Designing a minibinder against an Acidobacteriota DUF3108 protein

A tryptophan sits in a short, oily helix of the DUF3108 domain-containing protein from an Acidobacteriota bacterium, beside strands bearing aromatic and positively charged side chains. This site was the target for a 73-residue helical minibinder. All structures and binding outcomes here came from computational prediction, and none was measured in the lab.

Target sequence: MHTNMSVLRIHATAVAIALAALAAPAAELNCHGPSNVEDFRYSWRLRGGLSWVAGLVFPTSGVGEMKTTYPKPGEQAPINSQLLITSTDRRTGFYAYESDMDQAGQRTLMTYHAYAWKNKSRNERTVFDYAKRTAFIHKQTPDKQWDRTEPLPPEQLRDVLTAIYYLRQNAAAIKTPIKTNIYSDGKSYPVMLRPVERRSFKMQGASVDALGFEIVDAPGGRKWPGGVRVWLSDDERRIPFRIEIQQSMASLQLELESVESCAFMQASK

Starting binder: MLERIVKFLRKKGNEALAIKARELYAEIRRENAGASEKKIDELLIVAVNFGTMSDPQLMEDFVFYIFLQVGLD

Modelled complex:
Amino acid sequence: MHTNMSVLRIHATAVAIALAALAAPAAELNCHGPSNVEDFRYSWRLRGGLSWVAGLVFPTSGVGEMKTTYPKPGEQAPINSQLLITSTDRRTGFYAYESDMDQAGQRTLMTYHAYAWKNKSRNERTVFDYAKRTAFIHKQTPDKQWDRTEPLPPEQLRDVLTAIYYLRQNAAAIKTPIKTNIYSDGKSYPVMLRPVERRSFKMQGASVDALGFEIVDAPGGRKWPGGVRVWLSDDERRIPFRIEIQQSMASLQLELESVESCAFMQASK
Amino acid sequence: MLERIVKFLRKKGNEALAIKARELYAEIRRENAGASEKKIDELLIVAVNFGTMSDPQLMEDFVFYIFLQVGLD
């Protein structure tokens, strides 16, 4: 009479399956040959207590793509970073973010933001001229457009995509909080770049350690309404396994599903 | 957050809901003493959203304003 041992094995298996169902999906590494492009594919979802409010109007999940383009050898071009966030069918709408940064990856040269959902769309492009210390801002909606020129603030300027790239380049060196600035929506905000708890992620079925960082409001200045957390592979690639963009309404969480193109990242110190 | 919501509602011509948003804010703060400003703002957004639901276009515009104005900028 050993039926109790069979029942115990079934229950233990069921518990293990349930716990495994809570684990994050493994990312796929699909790189092909040499490239000057990194192409990271994500699923995204809205998280937090207000995600259901957003769901009255927007999809609350979908697909994402972060693409970084490096200049080819000898080419005089910026490093370009793009983040495209769309509905699952890629047809309902999108958010798009784009940054050109200097070849050292230290500061933003151009920042771009656009969205199109339902009958609403907008884009905004800002070009920085560090010699003249000006920002040229072009905004556009379906009905009208505006141009203006503003003085640049004296701080070193990074939009959020440049700041994420900066964290990727400098992850190993950032042991304690660093004060810097985020340029967003025509304003410079003092922020802290600081380490957070490490996490493990899966890629090609293997566990990969990731370094965690956050970008948060710094005391003693204009309060930044945003927030970013990112987990970067603990190797030379600094692959962002997870990107969290925190808002008062909802947190946008991107989880890496695949790497479709790899490039050797040029760290600058 | 309260002043952003009030500004939005006044731009939409809804002074009645703008006044109510201030009253809701006062009530939410009283009922949630010690809560973070973020939590207070979240409760206010939910309460005002309920106030917009009788006007589907206003509700949609409100959700766009809250989400896109506080999104990645």
């Amino acid at each position: 009479m050993h039926t109790n041992m069979s029942v115990l094995r079934i229950h233990a298996t069921a518990v293990a399956i349930a716990l495994a169902a809570l684990a994050a999906p493994a990312a796929e590494l699909n790189c092909h040959g040499p490239s000057n492009v990194e192409d990271f594919r994500y699923s995204w979802r809205l998280r937090g207590g207000l995600s259901w409010v957003a769901g009255l109007v927007f999809p609350t999940s979908g697909v994402g793509e972060m693409k970084t383009t490096y200049p080819k050898p000898g080419e005089q071009a910026p490093i370009n970073s793009q983040l495209l966030i769309t509905s699952t069918d890629r047809r309902t709408g999108f958010y798009a973010y784009e940054s050109d940064m200097d070849q050292a990856g230290q500061r933003t040269l151009m920042t771009y933001h656009a969205y199109a959902w339902k009958n609403k769309s907008r884009n905004e492009r800002t070009v920085f001229d560090y010699a003249k210390r000006t920002a040229f801002i072009h905004k556009q909606t379906p009905d009208k457009q505006w141009d203006r020129t503003e003085p640049l603030p004296p701080e070193q300027l990074r939009d959020v995509l440049t700041a994420i790239y900066y964290l990727r380049q400098n992850a190993a060196a950032i042991k304690t909080p660093i004060k810097t600035n985020i340029y967003s929506d025509g304003k410079s905000y003092p922020v802290m770049l600081r380490p957070v708890e490490r996490r493990s992620f899966k890629m090609q079925g293997a566990s990969v350690d990731a370094l965690g960082f956050e970008i948060v409001d710094a005391p003693g200045g204009r309060k930044w309404p945003g927030g970013v957390r990112v987990w970067l592979s603990d190797d030379e690639r600094r692959i962002p396994f997870r990107i969290e963009i925190q808002q008062s309404m909802a947190s946008l969480q991107l989880e890496l599903e695949s790497v479709e193109s790899c490039a050797f990242m040029q760290a600058s110190k | 957050m309260l002043e952003r919501i009030v500004k939005f509602l006044r731009k939409k011509g809804n002074e009645a809901l703008a006044i109510k948003a201030r009253e809701l804010y006062a009530e939410i703060r009283r009922e949630n003493a010690g809560a973070s400003e973020k939590k207070i703002d979240e409760l206010l957004i939910v309460a005002v959203n309920f106030g917009t639901m009788s006007d589907p276009q206003l509700m949609e515009d409100f959700v766009f304003y809250i989400f896109l104005q506080v999104g990645l900028d």

Each round made replacements in the reference, meaning the best design up to that point, and was judged against it.

Round 1. F67M+V70N changed the binder's Phe67, which lay in helix 4 against target Leu46, Ala54, Phe58 and Met249, and its loop residue Val70, which grazed Gln247 and Ser248. Predicted binding was weaker. The variant could not be placed reliably on the target. A flexible methionine may have filled the hydrophobic patch less well than a ring, though Asn70 could also have been responsible.

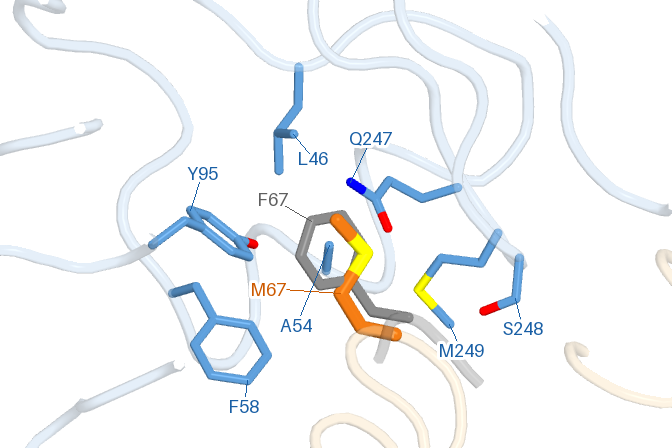
F67M near target Leu46, Ala54, Phe58 and Met249, with the old side chain gray, the new one orange and target residues blue. These views use one predicted model apiece and draw its polar contacts as dashes; the text follows the consensus of the predictions, so the two can differ.

Round 2. E42F+F67M paired the same methionine with a replacement of the binder's Glu42, which rested on target Leu50 from helix 3. This design was predicted to bind worse, and its position was again uncertain. The shared loss of Phe67 cast suspicion on that replacement without isolating it.

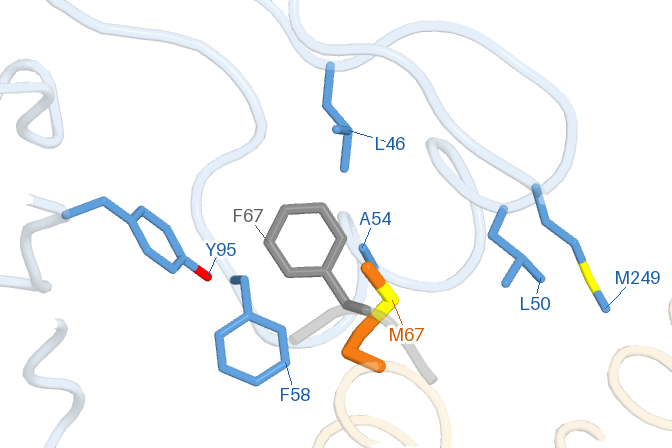
F67M among target Leu46, Leu50, Ala54, Phe58, Tyr95 and Met249.

Round 3. E60T+V70E altered the binder's Val70, at the fringe of the site, and Glu60 in helix 4, which touched target Val57 and formed a salt bridge with Lys118. The pair was predicted to be deleterious. No dependable binding arrangement emerged. Threonine is short, uncharged and less suited to helices, so giving up the salt bridge was one plausible cost.

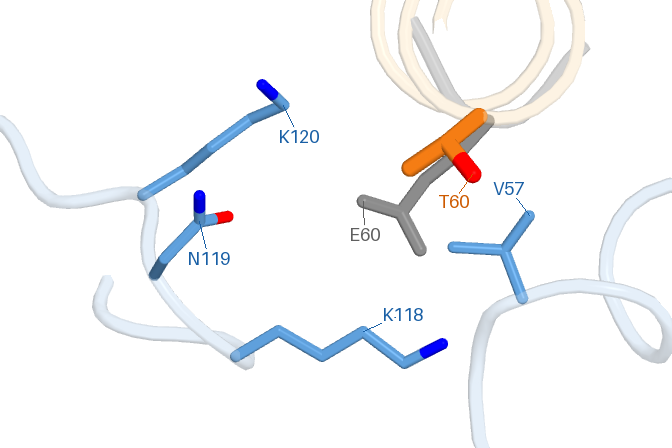
E60T, laid onto the earlier design's pose, near target Val57, Lys118, Asn119 and Lys120.

Round 4. V70E+L72E put acids into the binder's tail, where Val70 had brushed target Gln247 and Ser248 and Leu72 had leaned on Tyr97. Predicted binding was much stronger, and this became the reference. Glu70 only skimmed Arg122, Glu72 found no lasting partner, and the binder's Val63 left Val53. Those contacts hardly explained the gain, although a more negative tail may have suited the nearby lysines and arginine. Since V70E had also appeared in round 3, its company evidently mattered.

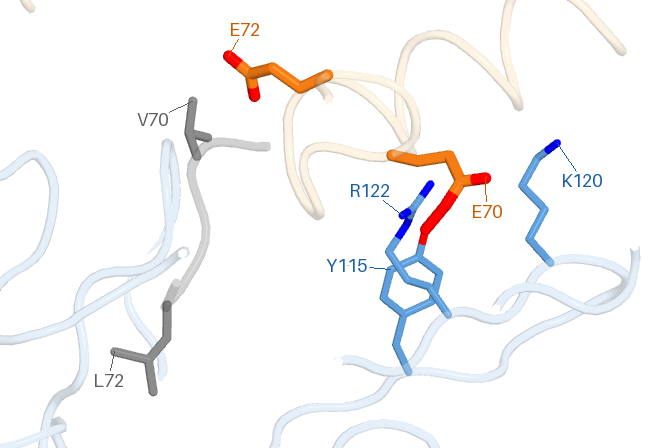
V70E+L72E, with the old binder laid onto the new pose, near target Tyr115, Lys120 and Arg122.

Round 5. F50Y+E70D replaced the binder's Phe50, a helix 3 residue with no consistent target contact, and shortened Glu70, which just reached target Arg122. The result was superior by the score, and both replacements were kept. Tyr50 stayed out of the interface, while Asp70 lay against Tyr115, hydrogen-bonded to it and formed a salt bridge with Lys120. The shorter acid probably held its charge in a better spot, though Tyr50 might have helped indirectly.

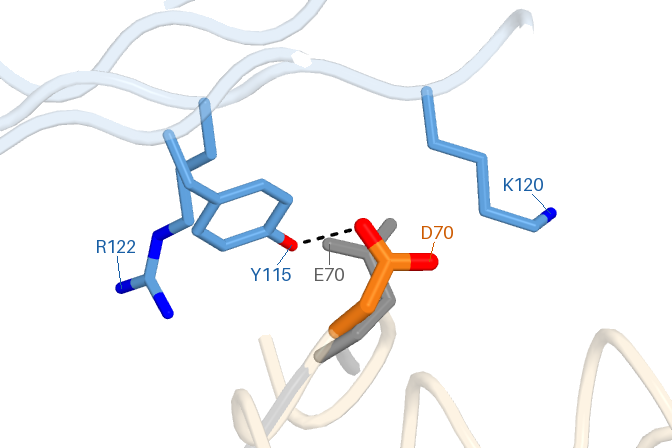
E70D beside target Tyr115, Lys120 and Arg122.

Round 6. N49V+Q69G changed two lightly engaged binder residues: Asn49 in helix 3, near target Val53 and Leu56, and Gln69 in the tail, near Arg122 and Ser248. This variant was predicted to bind better and took over as the reference. Val49 kept the same faint contacts, Gly69 had no stable ones, and the binder's Ile66 came away from Met249. The contacts gave no clear explanation. Valine may have suited its oily neighbors, or glycine may have let the tail turn more easily.

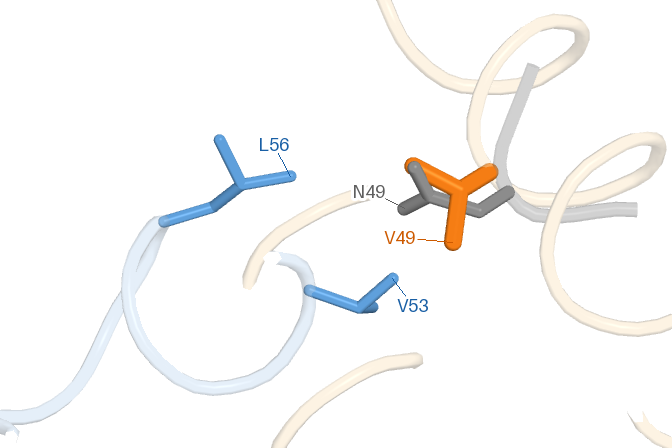
N49V facing target Val53 and Leu56.

Round 7. E15P+V46T involved the binder's Glu15, in helix 2 without a regular target partner, and Val46, in helix 3 against target Trp52. The pair was predicted to be about neutral and was not adopted. Pro15 remained clear of the target, and Thr46 still met Trp52. Threonine has nearly the shape of valine, which likely preserved the fit.

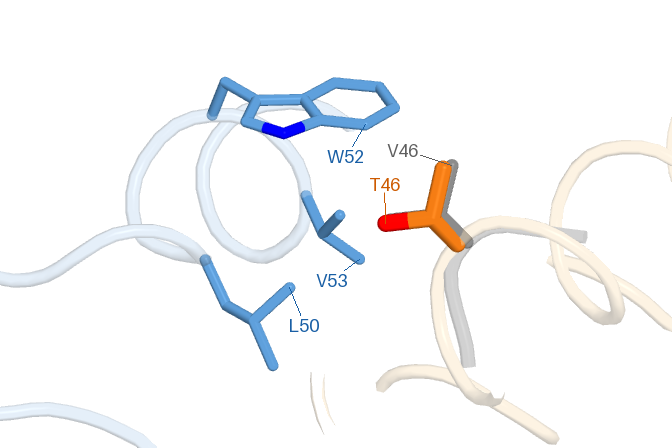
V46T next to target Leu50, Trp52 and Val53.

Round 8. F64E+L68K introduced charges into the binder's helix 4. Phe64 had nestled among target Val57, Phe58, Tyr115, Trp117 and Lys120, and Leu68 against Phe58, Tyr95 and Tyr115. Predicted binding was far weaker, with no trustworthy placement of the binder. Burying charges on this largely aromatic surface would mean stripping away their water with little in return.

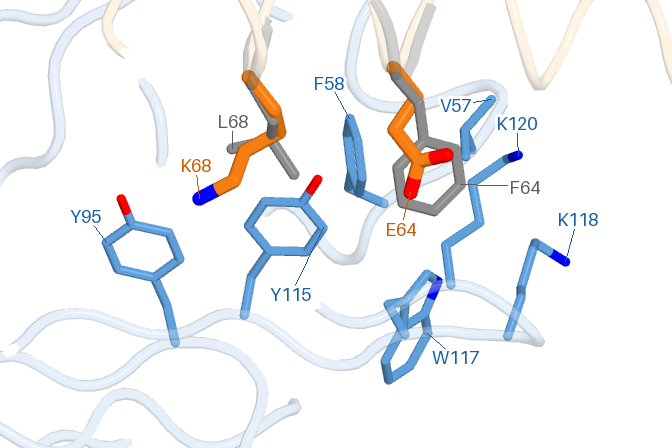
F64E+L68K, laid onto the earlier design's pose, with target Val57, Phe58, Tyr95, Tyr115, Trp117 and Lys120.

Round 9. E60I+D70V removed two binder acids: Glu60, paired with target Lys118, and Asp70, bonded to Tyr115 and Lys120. The design was markedly inferior by the score. Ile60 still touched Val57, Val70 still touched Tyr115, and the binder's Phe67 gained contact with Phe58, but both salt bridges and the hydrogen bond were gone. Hydrophobic contact apparently could not substitute for these polar links.

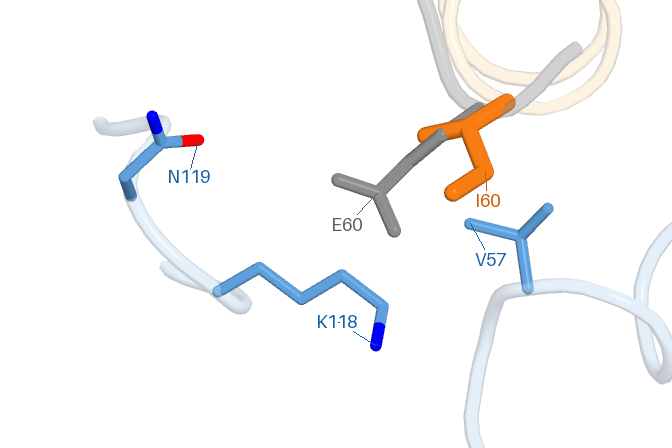
E60I near target Val57, Lys118 and Asn119.

Round 10. V63W+L68V enlarged the binder's Val63, which sat on target Val57 and Phe58, and shrank Leu68, which met Phe58, Tyr95 and Tyr115. The combination was predicted to be strongly deleterious. The complex had no reliable geometry. Tryptophan may have crowded the interface, valine may have fallen short of the aromatic rings, or both.

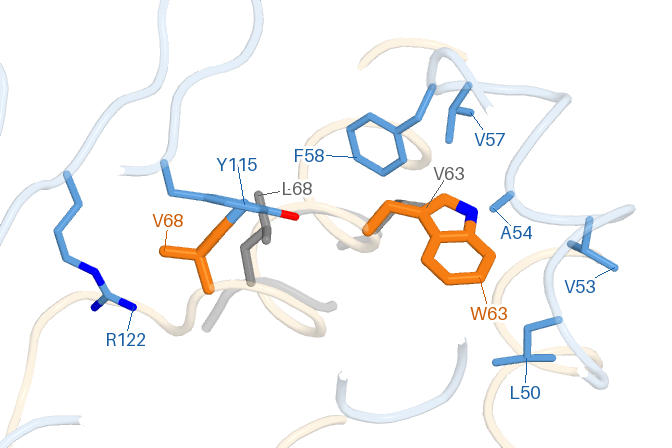
V63W+L68V with target Val53, Ala54, Val57, Phe58 and Tyr115.

Round 11. M1Y+I45L changed the binder's first residue, which touched target Met249, and Ile45 in helix 3, which touched Leu50 and Met249. This design was predicted to bind much worse. Both new residues kept those partners, and Leu45 and the binder's Val63 picked up Val53, while Phe67 lost Leu50. A disturbed fit around Phe67 was possible, but such modest rearrangements did not readily account for the drop.

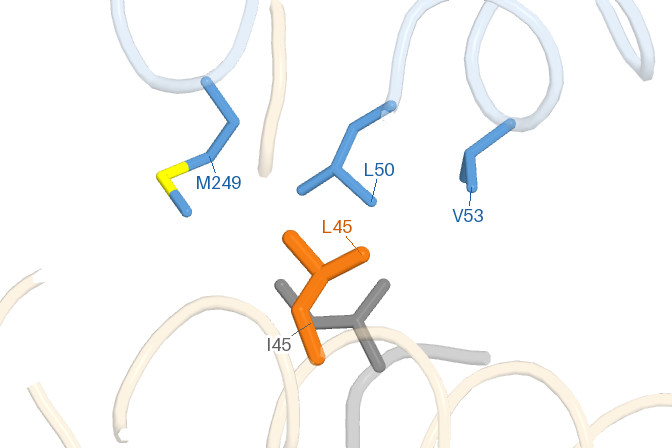
I45L among target Leu50, Val53 and Met249.

Round 12. E42W+F67V replaced the binder's Glu42, on target Leu50, and Phe67, which by then spanned Leu50, Val53, Ala54, Met249 and Ala250. Predicted binding weakened sharply. Trp42 stayed on Leu50, whereas Val67 held only Met249, adding a backbone-to-backbone hydrogen bond with it. The small side chain probably left much of the patch uncovered, though Trp42 may have contributed.

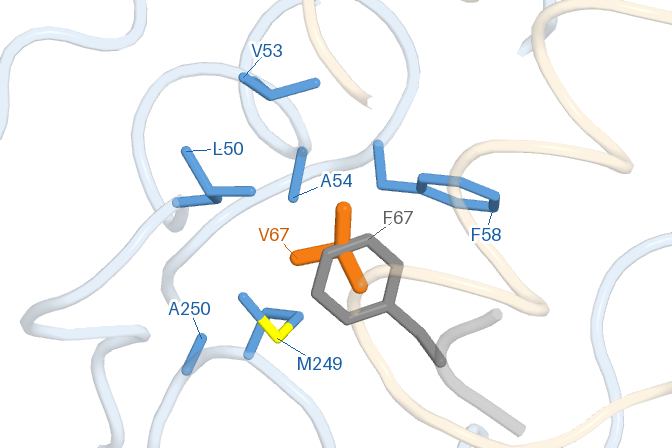
F67V with target Leu50, Val53, Ala54, Phe58, Met249 and Ala250.

Round 13. E42I+D61S exchanged the binder's Glu42, beside target Leu50, and Asp61 in helix 4, which formed a salt bridge with Lys120. By the score, the variant was far inferior. Ile42 retained Leu50 and the binder's Phe67 reached Phe58, but Ser61 had no persistent contact. The missing salt bridge was a likely cause, perhaps compounded by the overall loss of negative charge.

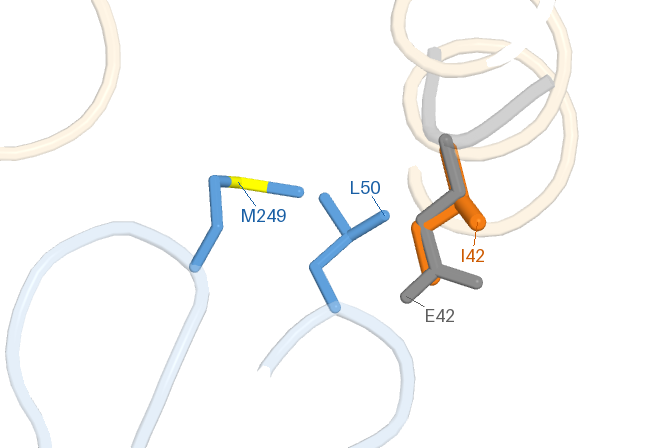
E42I near target Leu50 and Met249.

Round 14. F67M+L68Y changed neighbors in the binder's helix 4: Phe67, wedged between the target's oily helix and Met249, and Leu68, against Phe58, Tyr95 and Tyr115. The design was predicted to bind far worse. Met67 touched Phe58 and Met249 and Tyr68 kept the leucine's partners, but the binder shifted. Its Val63 and Ile66 moved onto Met249, Ile45 left that residue, and Asp70 lost its hold on Tyr115. Reshaping the hydrophobic center seemed to have displaced a polar contact at the edge.

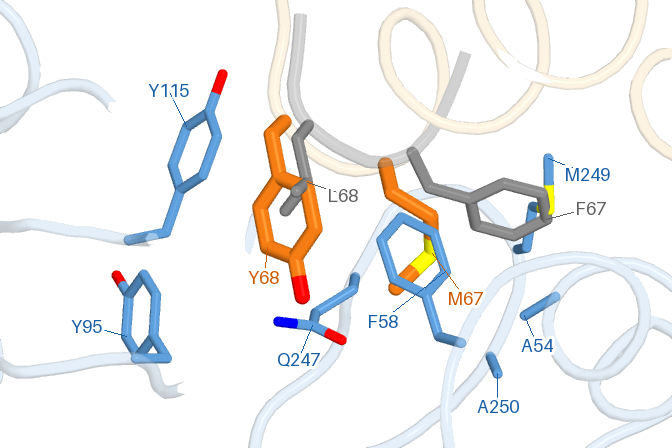
F67M+L68Y among target Ala54, Phe58, Tyr95, Tyr115, Met249 and Ala250.

The best design overall was the one from round 6, carrying N49V+F50Y+Q69G+V70D+L72E. It was predicted to bind far better than the starting binder, with a confidently modelled interface.

Final binder: MLERIVKFLRKKGNEALAIKARELYAEIRRENAGASEKKIDELLIVAVVYGTMSDPQLMEDFVFYIFLGDGED

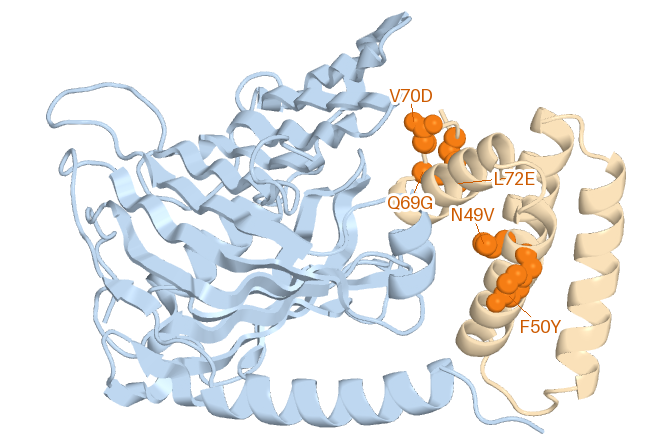
The final complex, with the target pale blue, the binder pale orange and side chains that differ from the start as orange spheres.

The predictions favored a closely fitted hydrophobic center on the binder's helix 4: aromatic rings at Phe64 and Phe67, a compact Val63 and a medium-sized Leu68. Together these covered the target's oily helix, Phe58, Tyr95, Tyr115, Trp117 and Met249. From helix 3, Ile45 met Leu50 and Met249, while position 46 accepted valine or threonine against Trp52.

Around that center, the predictions favored acids. The binder's Glu60 paired with target Lys118, Asp61 and Asp70 with Lys120, and Asp73 with Arg122 and Lys139, with Asp70 also hydrogen-bonding to Tyr115. Because replacements came in pairs, individual contributions remained inferences. The computed results argued against charging or resizing the central residues, removing the salt-bridging acids, and making Glu42 hydrophobic.